Biochemist: The target is a NUDIX hydrolase from Halosimplex, and the sequence shown may be one domain of it. The binder is a 64-residue miniprotein.

Target: MTDEETRADRKERYHRVLRTVALNTGGAQHPGCRPYQIRLILCAHANLPVDGVERSVRAAVENDDLYRWTDGEGRERLTLATKPDLRGVAVYWAERGDQQRLESANRAIREVREDTGLPGKR

Starting binder: GELTVDPKNFKEKVEFIKEMRKLAKELGDEIVFSMKDENGDREVYIADKNGEFIDEDGKLKTIN

Co-folded model of the target and the binder:
Amino acid sequence: MTDEETRADRKERYHRVLRTVALNTGGAQHPGCRPYQIRLILCAHANLPVDGVERSVRAAVENDDLYRWTDGEGRERLTLATKPDLRGVAVYWAERGDQQRLESANRAIREVREDTGLPGKR
Amino acid sequence: GELTVDPKNFKEKVEFIKEMRKLAKELGDEIVFSMKDENGDREVYIADKNGEFIDEDGKLKTIN
Repeated sequence: MTDEETRADRKERYHRVLRTVALNTGGAQHPGCRPYQIRLILCAHANLPVDGVERSVRAAVENDDLYRWTDGEGRERLTLATKPDLRGVAVYWAERGDQQRLESANRAIREVREDTGLPGKR
Repeated sequence: GELTVDPKNFKEKVEFIKEMRKLAKELGDEIVFSMKDENGDREVYIADKNGEFIDEDGKLKTIN
């Protein structure tokens, strides 16, 4: 059973990716989602195709709707590109005294697009 | 400009805070920064676009 993916299906999957990241981010203690967590939630629990989820994640990073970064333990993280969520990333690096990564996070905050319609957690 | 510093005394701490508050106002956006205290613990601050301190949730901090 293979159906051709519609534009509406792609749009819905894209929004579900963004919402999943937003709902699973909790400030500096949990400043972003692991890509594995996104796949687990959407593929194993919501039954979406893995390739599609991965395409939507890549597209979201390319569109600056998700901020991709590497945490202090060397693990990849994704954070919704909104000021509240990116503030958590900046606090994470400020706590660690990492000048370069803190500067990058502050810049990402300034570059947030207004009226994007991105889901906010709070 | 530096966003993480290790001030040697209270005067340097005050001057850095004033600098960061000014920077946030000049940029028209919040700035997250930190300073190491005398015990080696890192203190994190967030100045909003008006130079006022806010917490992680974006709420103005109570003064004193």

Nothing here was measured in a laboratory; the structures and the binding effects alike are computational predictions. Trial 1 is D57E, in a loop near the binder's C-terminal end. What does it do?

Structural biologist: D57E is predicted to be tolerated, with no real change in binding, so the starting design stays the running best. D57 only grazes the target's R87, and E57 does the same. Both side chains are acidic, so the longer one probably offers this basic neighbour little that is new.

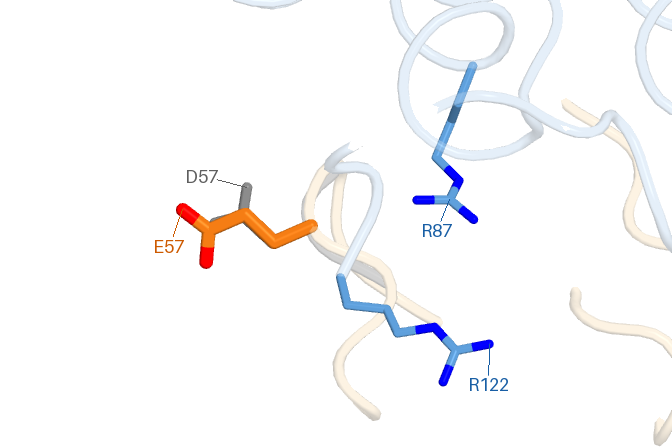
Trial 1, D57E: the old side chain is gray, the new one orange, and the target's residues, R87 and R122, are blue. Dashes in these pictures mark polar contacts in a single prediction; a bond that most other predictions lack is treated as absent in the text.

Biochemist: Trial 2 moves to the first strand, with V32T.

Structural biologist: V32T is expected to be a far weaker binder, and the running best is unchanged. V32 sits against the target's A90, V91 and L102, while its backbone hydrogen-bonds to N106. With T32 the model gives no trustworthy placement, so no new contacts can be read. A likely reason is that threonine brings a polar hydroxyl to a greasy patch.

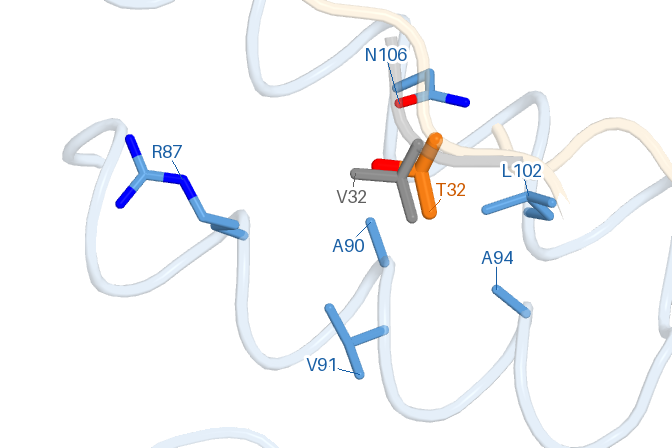
Trial 2, V32T, laid onto the earlier design's pose, with the target's R87, A90, V91, A94, L102 and N106.

Biochemist: Trial 3 changes two neighbours on that strand together, I31N + V32Q.

Structural biologist: The pair is predicted to be severely damaging, and it is not carried forward. I31 has only light contact with the target's N106 and R110, whereas V32 holds the nonpolar patch described above. Again the predicted complex is too uncertain to interpret. Two polar amides in place of two hydrophobic side chains probably suit this strand poorly, but the trial can't divide the blame.

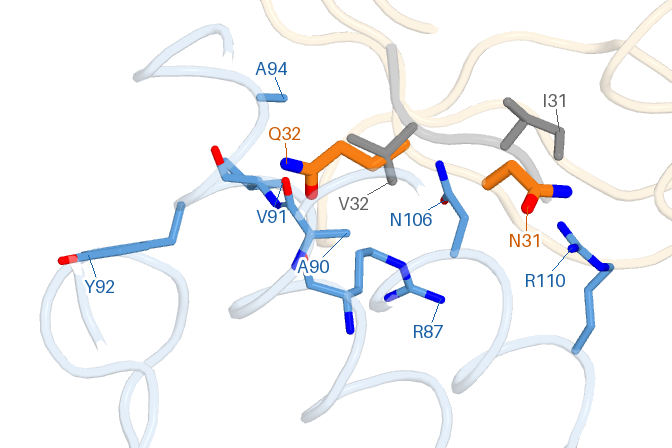
Trial 3, I31N + V32Q, laid onto the earlier design's pose, with the target's R87, A90, V91, Y92, A94, N106 and R110.

Biochemist: Trial 4 is E56N, in a loop after the strands.

Structural biologist: E56N is predicted to bind worse, so the running best stays put. E56 uses its side chain to hydrogen-bond to the backbone of the target's A28, rests against V91, and makes a backbone hydrogen bond to R87. N56 keeps only the R87 bond. Asparagine is shorter and uncharged, which may be why the other two contacts go.

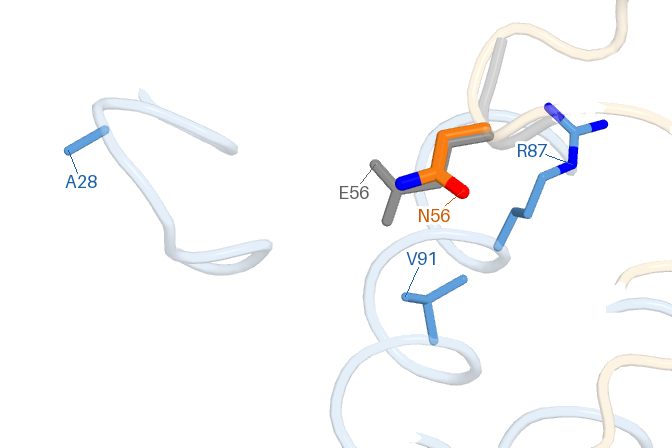
Trial 4, E56N, with the target's A28, R87 and V91.

Biochemist: Trial 5 pairs L3N, in the N-terminal loop, with V32Y on the strand.

Structural biologist: Computed binding goes down sharply, and the pair is dropped. L3 lies on the target's L102 and E103 and makes a backbone hydrogen bond to Q99; V32 covers A90, V91 and L102. No dependable pose comes back for the double change. Tyrosine is much bulkier than valine and asparagine is polar where leucine was greasy, so either could plausibly hurt.

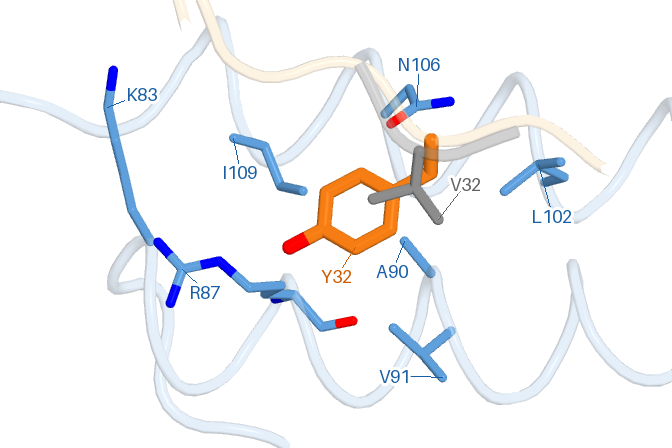
Trial 5, showing V32Y laid onto the earlier design's pose, with the target's K83, R87, A90, V91, L102, N106 and I109.

Biochemist: Trial 6 stays in the N-terminal loop: G1Q + T4I.

Structural biologist: The pair is predicted to be helpful, and it becomes the new running best. Residue 1 makes a backbone hydrogen bond to the target's Q99 both before and after. T4 touches G97 and bonds to Q99 through both backbone and side chain. I4 gives up the side-chain bond, keeps the backbone one, and spreads over G97, D98, Q99 and L102. The larger nonpolar surface may account for the gain, though G1Q was never tried alone.

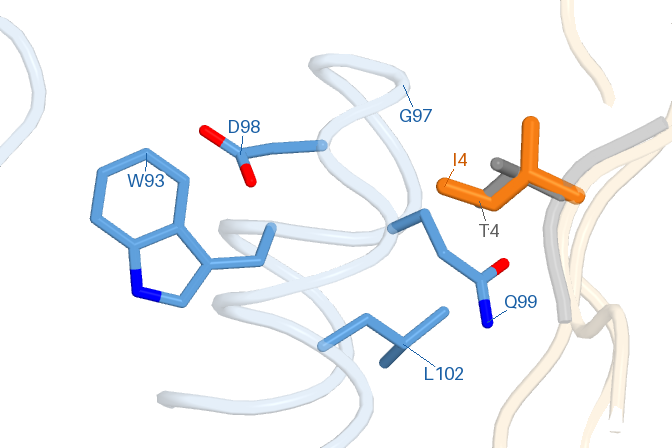
Trial 6, showing T4I, with the target's W93, G97, D98, Q99 and L102.

Biochemist: Trial 7 starts from that design and combines I4F with V32T.

Structural biologist: This combination is expected to be a far weaker binder, so I4 and V32 both remain. The model can't place the complex with confidence, and the contacts of F4 and T32 are unknown. V32T was just as harmful alone on the starting design, so it may well be enough to explain the result. Phenylalanine at position 4 is left unjudged.

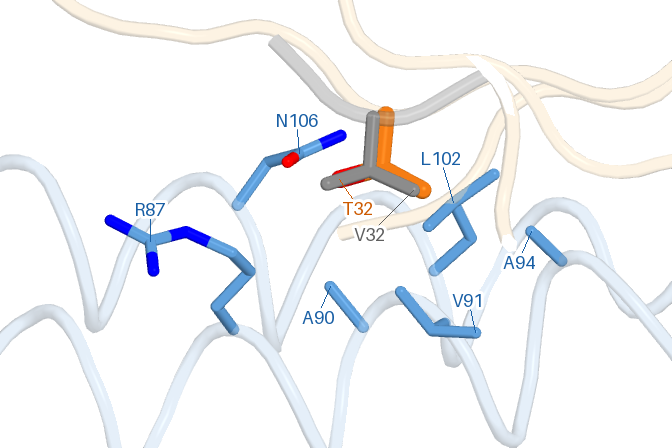
Trial 7, showing V32T laid onto the earlier design's pose, with the target's R87, A90, V91, A94, L102 and N106.

Biochemist: Trial 8 is L60P, in the C-terminal loop.

Structural biologist: L60P is predicted to be advantageous and is carried forward into the running best. Neither L60 nor P60 has a lasting contact with the target, so the interface doesn't explain the gain. Proline does restrict a backbone, and a stiffer loop is one possibility, but nothing here tests it.

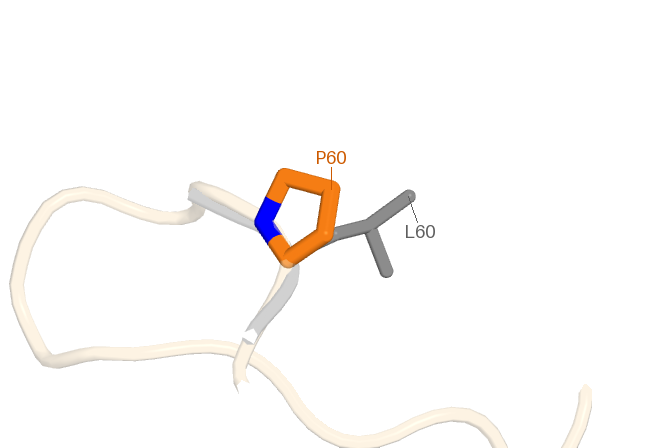
Trial 8, L60P, with no target residue close enough to be drawn.

Biochemist: Trial 9 is D29E, in the loop between the helix and the first strand.

Structural biologist: D29E is predicted to bind worse, and D29 stays. The aspartate forms a salt bridge with the target's K83 and also lies against R110. The glutamate pairs with R110 instead and leaves K83. Elsewhere, L27 loses R110 and E56 loses G27 and A28, while L3, E30 and E56 pick up some contact with Q99 or R87. The charge is the same, so the extra length is the likely cause of the switch in partner.

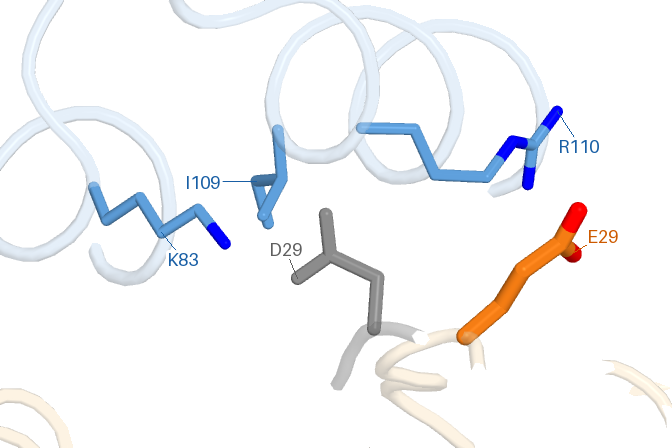
Trial 9, D29E, with the target's K83, I109 and R110.

Biochemist: Trial 10 is V44A, on the second strand.

Structural biologist: V44A is predicted to be harmful, and the running best holds. V44 touches the target's V91, A94 and E95; A44 reaches only V91. The binder's R42 also loses G97, and E56 loses G27 and A28. Alanine is smaller, so it probably fills this spot less well.

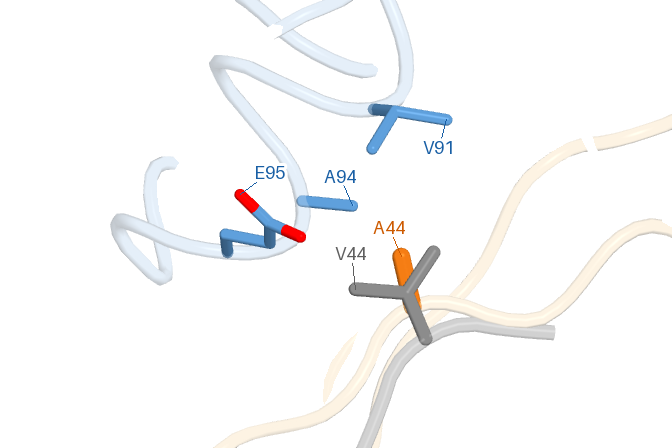
Trial 10, V44A, with the target's V91, A94 and E95.

Biochemist: Trial 11 changes the same position differently and adds a second site: V44N + E56A.

Structural biologist: Together they are predicted to be strongly damaging, and neither is kept. V44 supplies the nonpolar contact just described, and E56 touches G27, A28 and V91 besides its hydrogen bonds to A28 and R87. The modelled complex is too unsure to show what survives. One edit puts a polar group in a hydrophobic place and the other removes an acid, but their shares can't be separated.

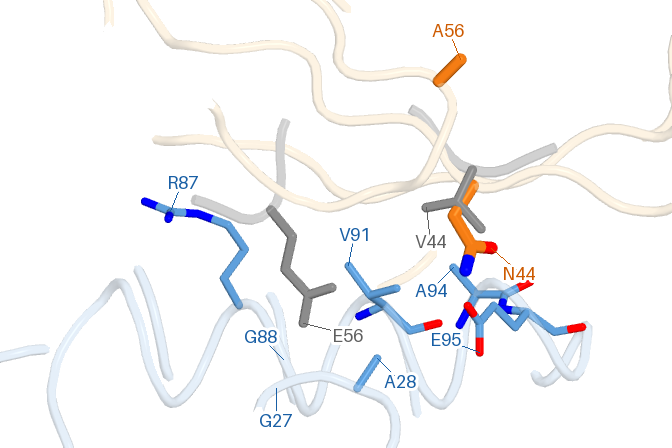
Trial 11, V44N + E56A, laid onto the earlier design's pose, with the target's G27, A28, R87, G88, V91, A94 and E95.

Biochemist: Trial 12 is L27Y, at the end of the helix.

Structural biologist: L27Y is expected to be a far weaker binder, so leucine stays. Yet both L27 and Y27 rest on the target's R110, and the only listed loss is E56's contact with G27. Those contacts don't account for so large a drop.

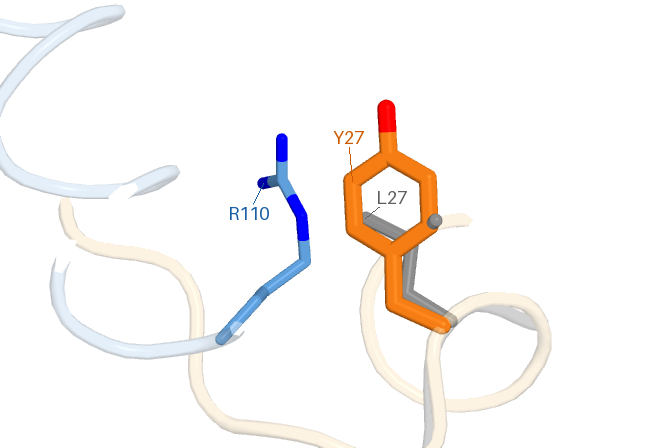
Trial 12, L27Y, with the target's R110.

Biochemist: Trial 13 joins D29E to V32I.

Structural biologist: Computed binding falls a long way, and the running best is untouched. D29E alone was already worse, though by less. Isoleucine is as greasy as valine but larger, so a tight fit around the target's A90, V91 and L102 may have no room for it. That remains tentative, because the pose is unreliable.

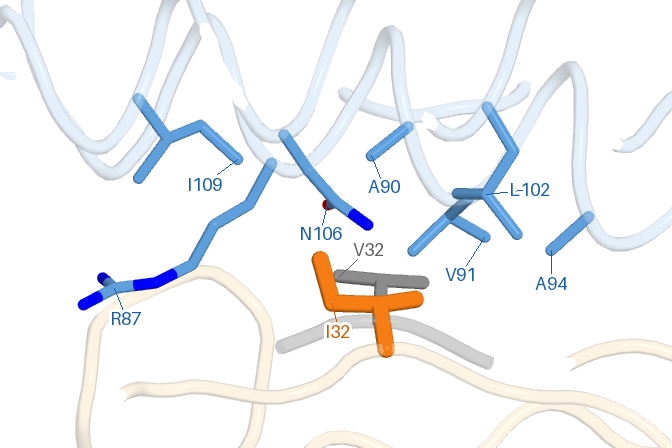
Trial 13, showing V32I laid onto the earlier design's pose, with the target's R87, A90, V91, A94, L102, N106 and I109.

Biochemist: Trial 14 is E30D, next door in the same loop.

Structural biologist: E30D is predicted to be damaging, though not drastically, and E30 stays. Both acids form a salt bridge with the target's R87 and touch I109. The differences lie elsewhere: E56 loses G27 and A28, while I46 gains V91. Aspartate's shorter reach may shift how the binder settles, at E56's expense.

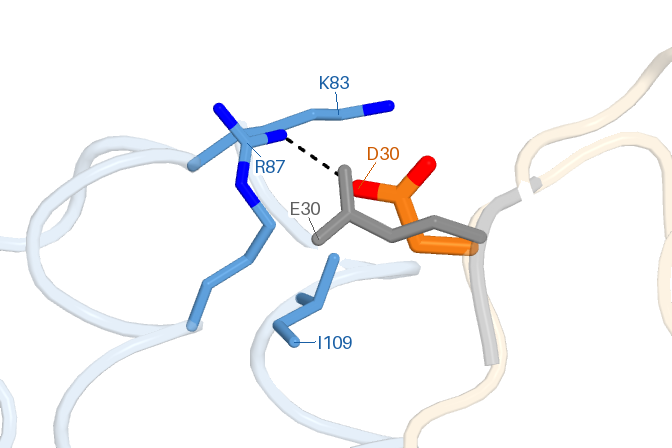
Trial 14, E30D, with the target's K83, R87 and I109.

Biochemist: Trial 15 is another pair, D29N + I31L.

Structural biologist: The pair is predicted to bind far worse and is set aside. N29 still hydrogen-bonds to the target's K83 and touches R110, but the salt bridge is gone because asparagine has no charge. L31 gains fuller contact with N106. The binder also shifts on the target, and E56 loses both G27 and A28, including its hydrogen bond. Losing the charge probably matters, but L31 could share the blame.

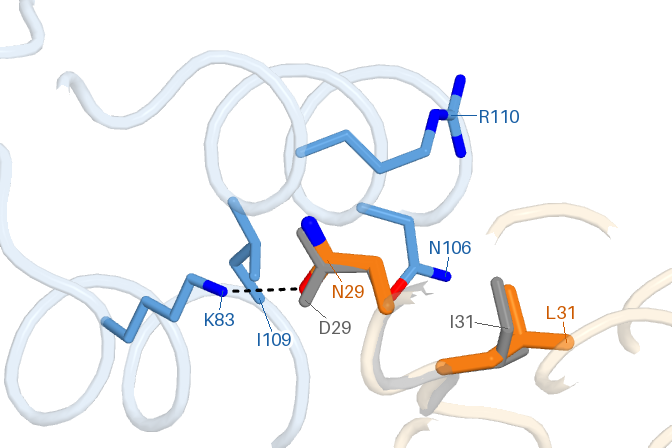
Trial 15, D29N + I31L, with the target's K83, N106, I109 and R110.

Biochemist: Trial 16 returns to position 31 by itself, with I31V.

Structural biologist: I31V is predicted to be helpful and joins the running best. I31 brushes the target's N106 and R110, and V31 brushes only N106. Less contact doesn't explain a better result, so the cause is open. Valine is at least still hydrophobic, only smaller.

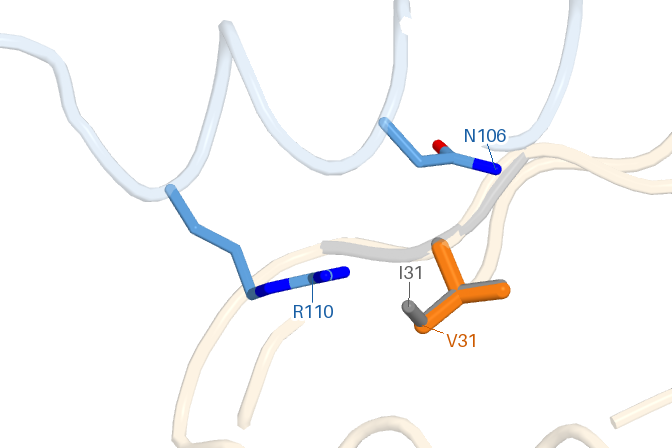
Trial 16, I31V, with the target's N106 and R110.

Biochemist: Trial 17 is L3Y, in the N-terminal loop.

Structural biologist: L3Y is expected to be a much weaker binder, and L3 remains. On paper it gains: Y3 keeps the backbone bond to the target's Q99 and the contacts with L102 and E103, then adds N106 and a hydrogen bond to R110. The contacts don't explain the drop, which is a warning against judging an edit by counting them.

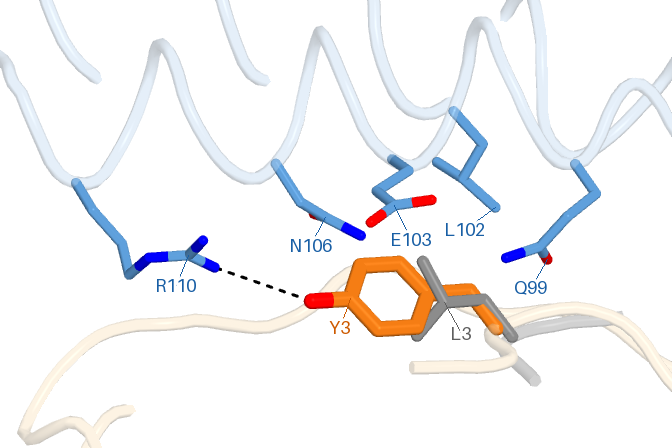
Trial 17, L3Y, with the target's Q99, L102, E103, N106 and R110.

Biochemist: Trial 18 is V5A, two residues along.

Structural biologist: V5A is predicted to be harmful, so V5 stays. Neither side chain has a steady contact with the target, and the interface offers no reason. Alanine is smaller, so the loss may lie within the binder itself.

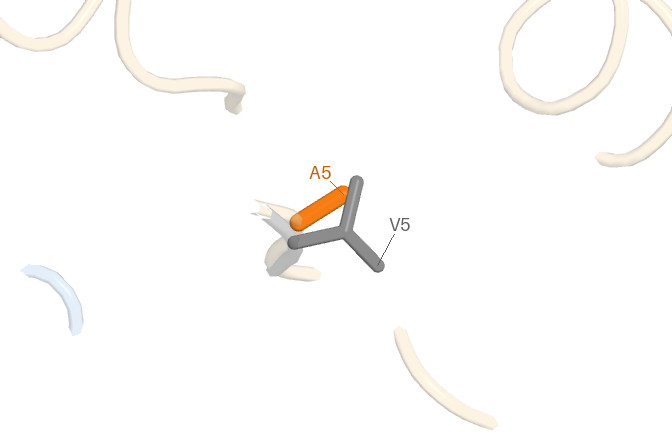
Trial 18, V5A, with no target residue close enough to be drawn.

Biochemist: Trial 19 is E2N, in the same loop.

Structural biologist: E2N is predicted to bind worse, and it is not adopted. E2 and N2 both touch the target's Q99 only lightly. The edit removes a negative charge, but the contacts don't show why that would matter.

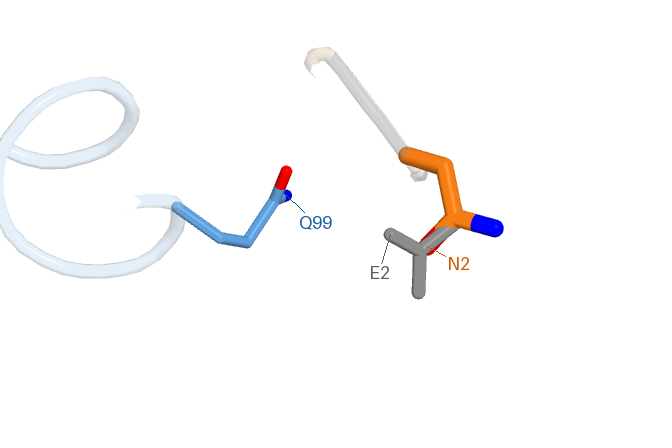
Trial 19, E2N, with the target's Q99.

Biochemist: That was the last trial. Which design is the overall best?

Structural biologist: The one from trial 16, carrying G1Q, T4I, I31V and L60P. It is predicted to bind far better than the starting design.

Final binder: QELIVDPKNFKEKVEFIKEMRKLAKELGDEVVFSMKDENGDREVYIADKNGEFIDEDGKPKTIN

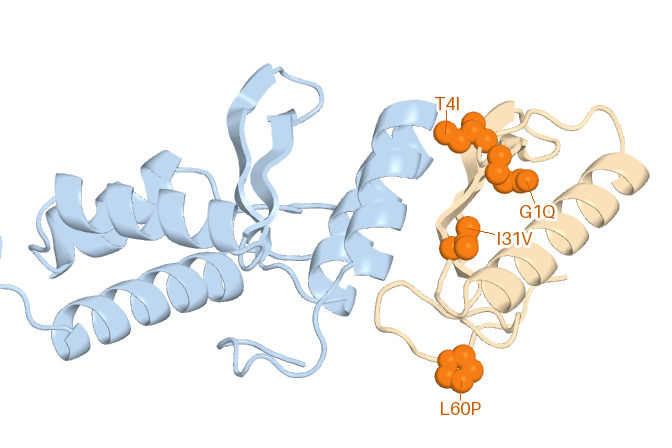
The whole final complex, with the target pale blue, the binder pale orange, and the side chains that differ from the start as orange spheres.

Biochemist: So what does this target want from a binder?

Structural biologist: The predictions favor a snug hydrophobic centre. V32 fits against the target's A90, V91 and L102, and every design that changed it fell far, although only threonine was tried there alone. V44 should stay too: alanine was worse alone, and asparagine failed alongside another edit.

Around that centre, they favor acids of the right length facing a basic surface: D29 for K83, E30 for R87. Swapping aspartate and glutamate at either position cost binding. E56 is best kept as glutamate, since asparagine lost its side-chain bond to A28.

At the N-terminal loop, keep L3 and favor isoleucine at position 4, remembering that I4 arrived with Q1. L27 is better than tyrosine, and valine is the best residue tried at position 31. S34, R42 and I46 also touch the target but were never varied, so their needs are untested.

What to avoid is polar or oversized side chains at position 32, lost or misplaced acids at 29 and 30, and the assumption that positions away from the interface are free. V5A hurt and L60P helped, both without steady target contact.